# Designing a minibinder against a Halorhabdus DUF2249 protein

This site on the DUF2249 domain-containing protein from Halorhabdus poses a mixed chemical problem. Prolines, a tyrosine and an alanine offer nonpolar surface, but they lie among histidines and charged side chains. A binder has to cover that surface while compensating the polar groups for the water they lose.

Target sequence: MPTTTLDLRDVPPPERHPKIHDAFENLESGEALQIVNDHEPKPLFYEFQAEVESFDADRYEVERRGDGEFLATLPKK

Starting minibinder, 70 residues: GAKEKITKEFLEKFKKMSPEEKIIAFLNVVPDPEDREFFIREHESGEMSMEQFAEMATRIIEKEVKKLNQ

This is the structural model for those sequences.
Amino acid sequence: MPTTTLDLRDVPPPERHPKIHDAFENLESGEALQIVNDHEPKPLFYEFQAEVESFDADRYEVERRGDGEFLATLPKK
Amino acid sequence: GAKEKITKEFLEKFKKMSPEEKIIAFLNVVPDPEDREFFIREHESGEMSMEQFAEMATRIIEKEVKKLNQ
Repeated sequence: MPTTTLDLRDVPPPERHPKIHDAFENLESGEALQIVNDHEPKPLFYEFQAEVESFDADRYEVERRGDGEFLATLPKK
Repeated sequence: GAKEKITKEFLEKFKKMSPEEKIIAFLNVVPDPEDREFFIREHESGEMSMEQFAEMATRIIEKEVKKLNQ
């Protein structure tokens, strides 16, 4: 699954959600967006389930990689 | 049943609320306290403005109402 990575830890907080949506919108079908964050992005999951029809929620994954590093994978249908 | 159930009537009232009122009402219908904390934390950190949070909450509630297929 071709995957694009977006590291949010360097992004100012107010810009994070819009940047995620822009990056996801630019994906082709069958690709995925992987975000790197310093916390578990639970509001993002709720938001994508509700707002983004092309989001493949059944294949959403979160990996905790130790202190302050969470990887969330958002596949596009 | 819980007093904060998501219904078509609730959604109609919810849409008329101010952004601040929407956030409060939304948090009351999120059943998992841990998930409520995640929402609050992102708002307090500036990741979601009051208006962005209220808009997202509206979309989530609309999705839940559609699941009722009513």

All structures here are predicted, and each effect reflects a computed assessment of the interface, with nothing measured. Each round makes one or more swaps in the incumbent, meaning the best design so far.

## Helix 3 and the loop that follows

Round 1 makes Ser45→Phe in binder helix 3, where the serine only grazes target Pro13. Against the incumbent, the prediction is far worse. The variant cannot be placed reliably on the target. A bulky ring may be hard to accommodate here, but the serine's marginal contact does not explain so large a loss.

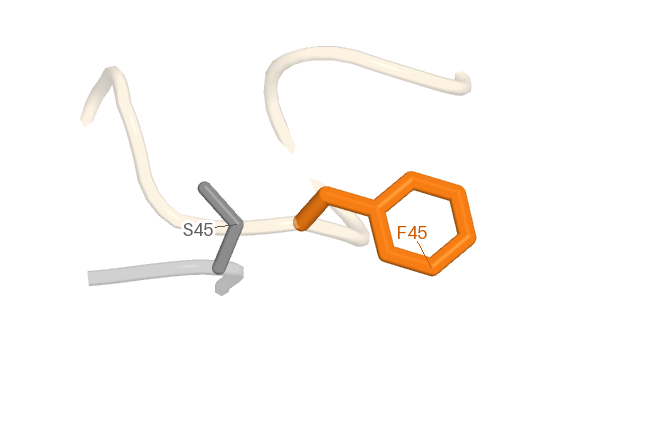
Binder Ser45→Phe, with the old side chain gray and the new one orange; target residues, blue in these close-ups, are too distant to appear here. Dashes in these pictures mark polar contacts in a single prediction; some don't hold up in repeat predictions, and the text doesn't count them.

Round 2 makes Asp35→Glu/Glu47→Phe. Binder Asp35, on helix 3, forms a salt bridge with target Lys42 and both touches and hydrogen-bonds to target Tyr46. Binder Glu47, in the loop, lies against target Pro13 and Arg16, pairing with the arginine's charge and hydrogen-bonding to target His39. The predicted outcome is a large loss of affinity. No dependable bound structure emerges, and this pair cannot reveal what lengthening Asp35 does alone.

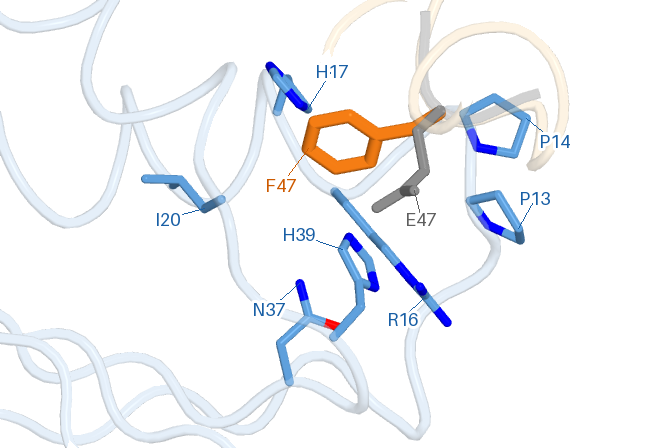
Binder Glu47→Phe from the double variant, overlaid on the earlier pose near target Pro13, Arg16 and His39.

Round 3 makes Glu47→Ala, trimming the binder side chain that reaches target Pro13, Arg16 and His39. The bottom line is much poorer predicted binding. The binding mode becomes uncertain, plausibly because a methyl group supplies neither the salt bridge nor the hydrogen bond.

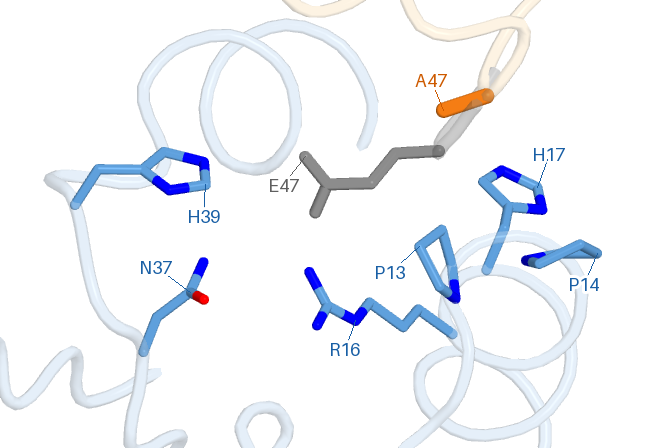
Binder Glu47→Ala beside target Pro13, Arg16, His17 and His39.

Round 4 makes Glu47→Trp, replacing the same partner of target Arg16 with an indole. Once this swap is made, the binder is expected to grip more loosely than the incumbent. The loss is smaller than with alanine, but there is no trustworthy pose to show why.

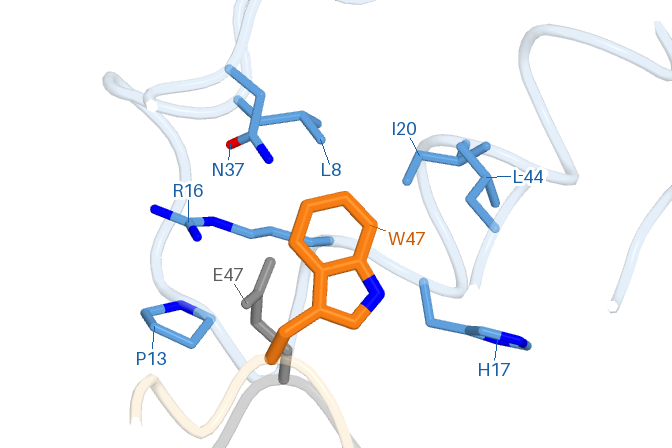
Binder Glu47→Trp with target Pro13, Arg16, His17 and Ile20 nearby.

Round 5 makes Glu47→Phe alone, again at the binder position facing target Arg16 and His39. With it applied, modelled binding is greatly reduced. The placement is again unresolved. Since small and aromatic replacements all lose, the carboxylate is probably what matters.

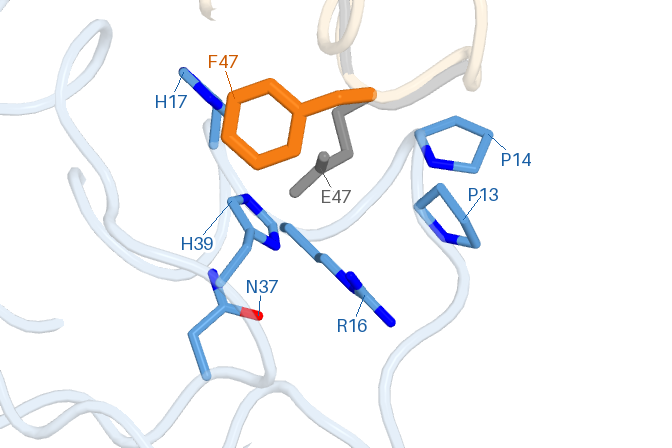
Binder Glu47→Phe overlaid on the earlier pose, near target Pro13, Arg16 and His39.

## The faces of helices 3 and 4

Round 6 makes Phe38→Trp on binder helix 3, where the phenyl ring rests on target Glu40, Lys42 and Pro43. The predicted interaction keeps about the strength of the incumbent. Tryptophan holds those contacts and adds target His39 and Phe70. However, binder Glu42 loses its hydrogen bond to His39, and binder Glu34 approaches the like-charged target Glu40. These effects may cancel, and the swap is not kept.

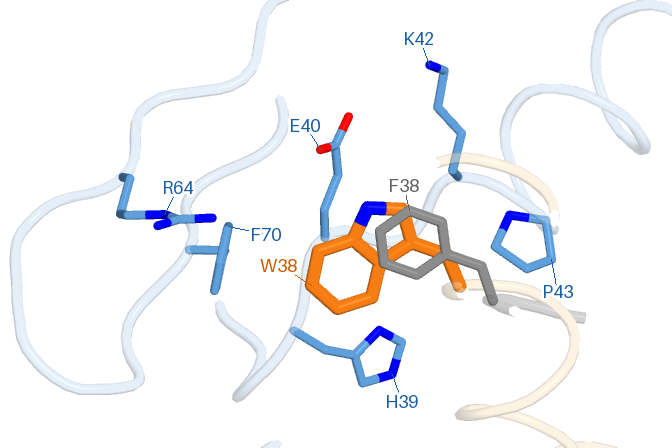
Binder Phe38→Trp among target His39, Glu40, Lys42, Pro43 and Phe70.

Round 7 makes Lys63→Trp on binder helix 4. The lysine hydrogen-bonds to the backbone of target Gln49 and touches target Ala50. Relative to the incumbent, this is computed to be worse. No convincing complex results, perhaps because a rigid indole cannot follow the path of the flexible lysine.

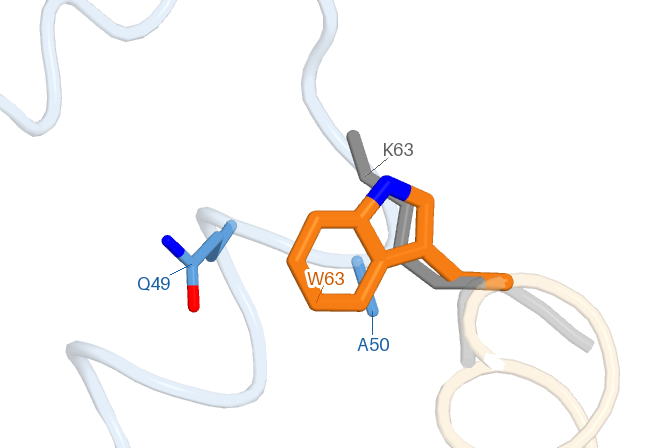
Binder Lys63→Trp next to target Gln49 and Ala50.

Round 8 makes Glu42→Lys on binder helix 3. The glutamate hydrogen-bonds to target His17 and His39 and sits against target Pro43. The prediction is a steep drop in affinity. The variant has no well-defined pose, likely because lysine's ammonium group cannot accept hydrogen bonds from the histidines as a carboxylate can.

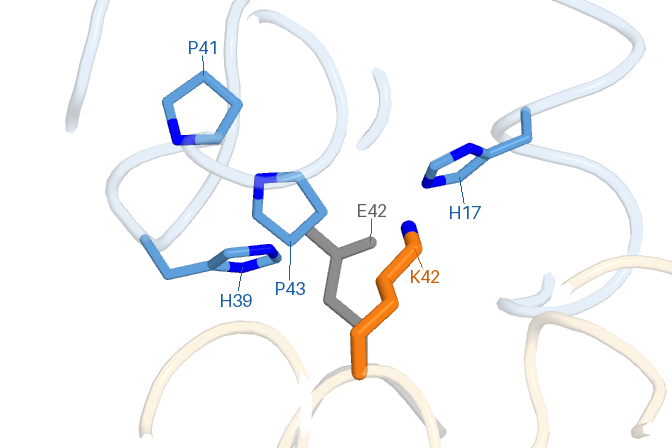
Binder Glu42→Lys superimposed on the earlier pose, with target His17, His39, Pro41 and Pro43.

Round 9 makes Gln52→Thr on binder helix 4, where glutamine has no lasting target contact. On balance, predicted binding is essentially unaffected. Threonine does not engage the target either, which probably accounts for the tie. The starting design remains the incumbent.

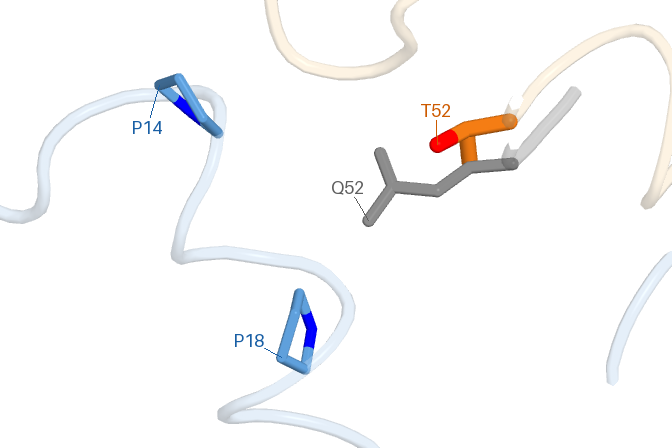
Binder Gln52→Thr, shown with target Pro14 and Pro18.

## Around the target's histidines

Round 10 makes Arg41→Tyr on binder helix 3, replacing an arginine with no consistent partner on the target. After this swap, the binder is expected to grip far more tightly than the incumbent. Tyr41 lies against target His39, binder Phe38 also reaches that histidine, and binder Met56 meets target Pro43. Fuller packing plausibly outweighs a new close approach between binder Glu47 and target Asp38, both negative. Tyr41 is carried forward.

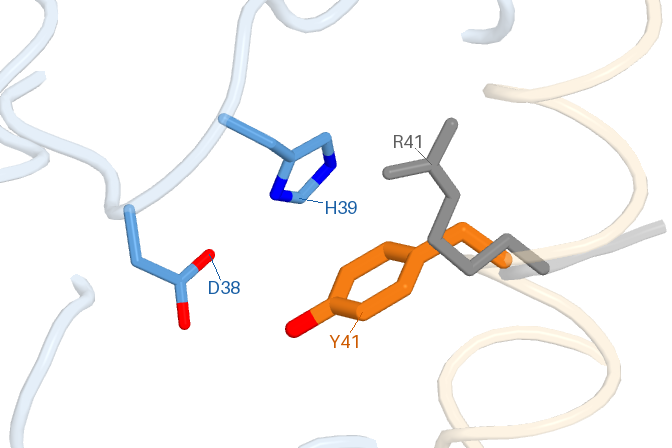
Binder Arg41→Tyr beside target Asp38 and His39.

Round 11 makes Gln52→Tyr, returning to the unengaged glutamine on binder helix 4. With it in place, computed binding is enhanced. The ring contacts target His17 and target Glu47, and the tyrosine hydrogen-bonds to that glutamate. Among other shifts, binder Met48 moves from target His17 to Pro43, and binder Arg59 loses a salt bridge with target Glu47. Tyrosine seems to span a gap that glutamine and threonine leave open, and it joins the incumbent.

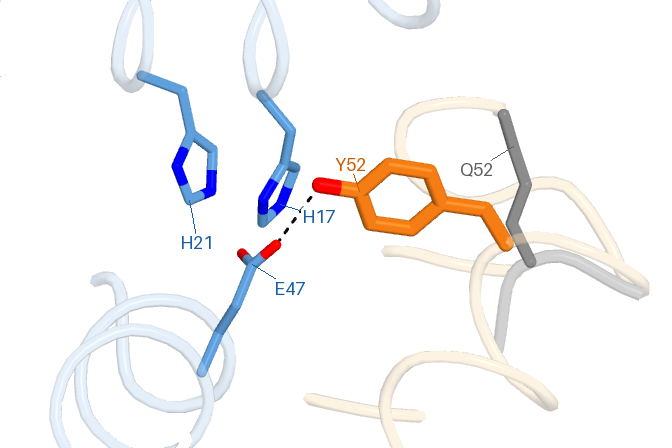
Binder Gln52→Tyr with target His17, His21 and Glu47.

Round 12 makes Glu42→His. This binder glutamate bridges target His17 and His39 through hydrogen bonds while touching His39 and Pro43. The modelled interaction loses a great deal of strength against the incumbent. The new histidine still bonds to target His39 and adds contact with target Pro41, but the bond to His17 is gone. That suggests the position needs to engage both histidines.

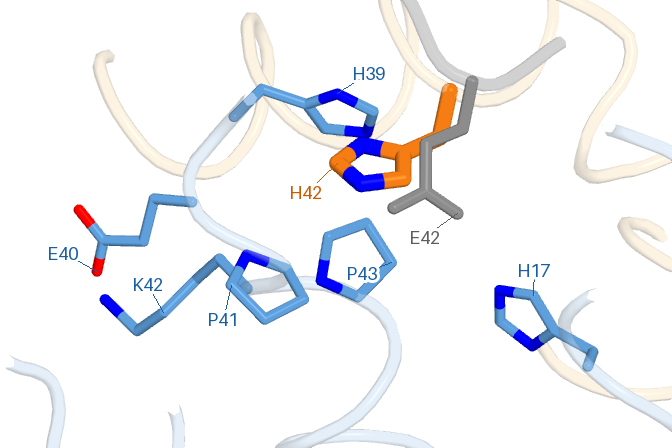
Binder Glu42→His among target His17, His39, Pro41 and Pro43.

Round 13 makes Phe39→Leu/Glu42→Gln on binder helix 3. Phe39 covers target Pro43 and Tyr46, while Glu42 links the target histidines. Compared with the incumbent, the pair is predicted to be far worse. There is no reliable structure to read contacts from. Losing the charge, the aromatic ring or both could be responsible.

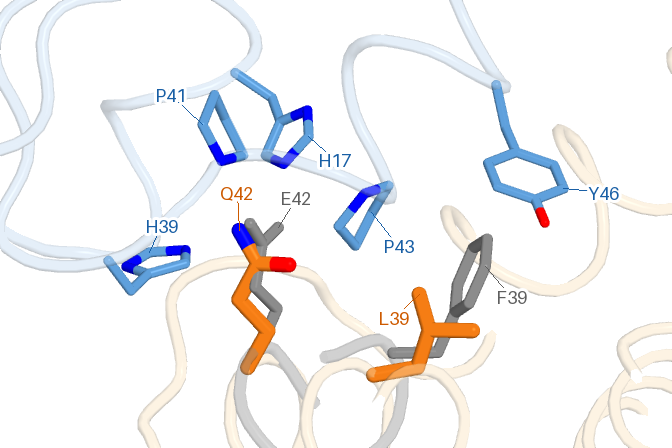
Binder Phe39→Leu/Glu42→Gln laid onto the earlier pose, with target His17, His39, Pro43 and Tyr46.

Round 14 makes Tyr52→Phe, removing the hydroxyl from the binder residue that touches target His17 and bonds to target Glu47. The predicted result is a loss of affinity. Phenylalanine keeps the histidine contact but no longer engages the glutamate, so the hydroxyl appears to supply an important part of tyrosine's benefit. Tyr52 stays.

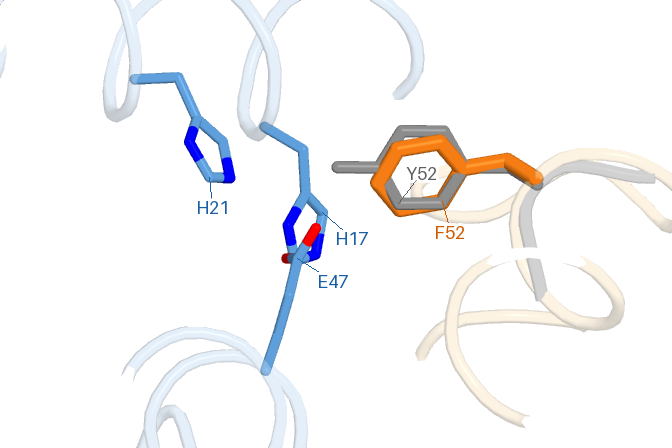
Binder Tyr52→Phe near target His17, His21 and Glu47.

## Along the target helix from Lys42 to Ala50

Round 15 makes Glu42→Ile/Lys63→Pro. Binder Glu42 bonds to target His17 and His39 and rests on target Pro43, while binder Lys63 touches target Ala50. The upshot is much poorer computed binding. The complex cannot be modelled with confidence. Isoleucine's side chain cannot hydrogen-bond and proline may distort helix 4, but their effects are not separable here.

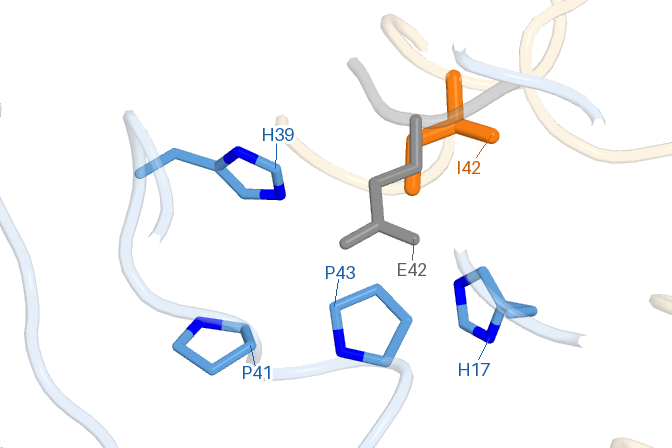
Binder Glu42→Ile from the double variant, overlaid on the earlier pose with target His17, His39 and Pro43.

Round 16 makes Phe38→Leu/Ile60→Val. Binder Phe38 contacts target Glu40, Lys42 and Pro43, and binder Ile60, on helix 4, contacts target Tyr46 and Ala50. Once both swaps are made, the binder is predicted to hold on more tightly than the incumbent. Leu38 touches target His39, Lys42 and Pro43, while Val60 keeps the isoleucine's partners. Binder Met48 regains target His17, and binder Glu47 loses its hydrogen bond to target His39. Smaller side chains may let the helices settle better, though neither swap can be credited alone. Both are kept.

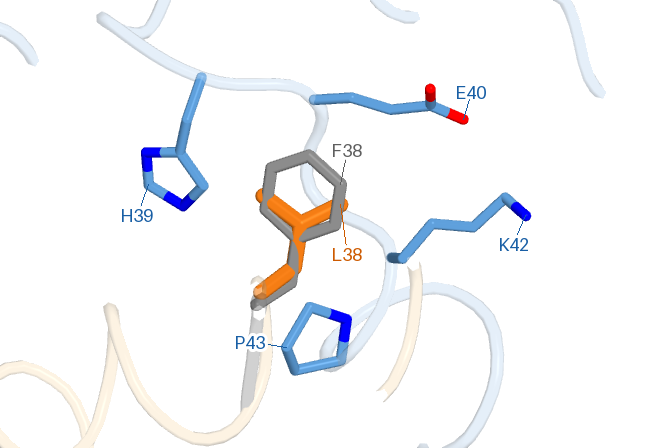
Binder Phe38→Leu beside target His39, Glu40, Lys42 and Pro43.

## The interface as a whole

The best design carries Phe38→Leu/Arg41→Tyr/Gln52→Tyr/Ile60→Val. It is predicted to bind far better than the start, with a confidently modelled interface.

Final sequence: GAKEKITKEFLEKFKKMSPEEKIIAFLNVVPDPEDRELFIYEHESGEMSMEYFAEMATRVIEKEVKKLNQ

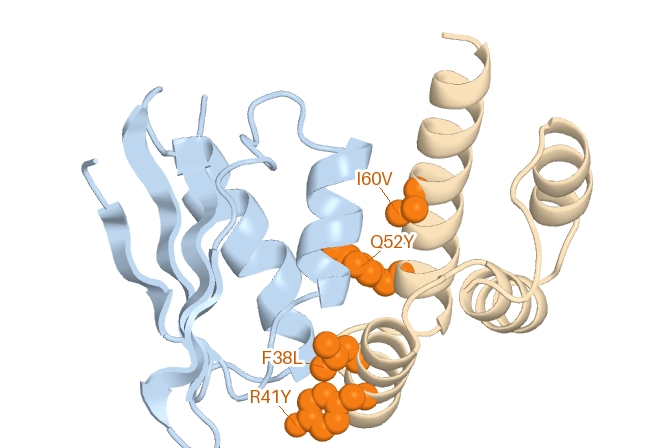
The final complex, with the target pale blue, the binder pale orange and the side chains changed from the start as orange spheres.

The predictions favor two acidic anchors on the binder: Glu42 between target His17 and His39, and Glu47 against target Arg16. They also favor tyrosines that combine packing with a polar contact. In the final model, binder Tyr41 covers target His39 and hydrogen-bonds to target Asp38, while binder Tyr52 covers target His17 and hydrogen-bonds to target Glu47.

Over target Pro43, Tyr46 and Ala50, the preferred design places nonpolar binder residues Leu38, Phe39, Met48 and Val60, and extra bulk at position 38 brings no predicted gain. Binder Asp35 and Lys63 pair with target Lys42 and Glu53 respectively, although Asp35 is never changed alone.

On the binder, the predictions argue against replacing either acidic anchor, dropping the hydroxyl of Tyr52, or putting a large aromatic side chain at position 45 or 63.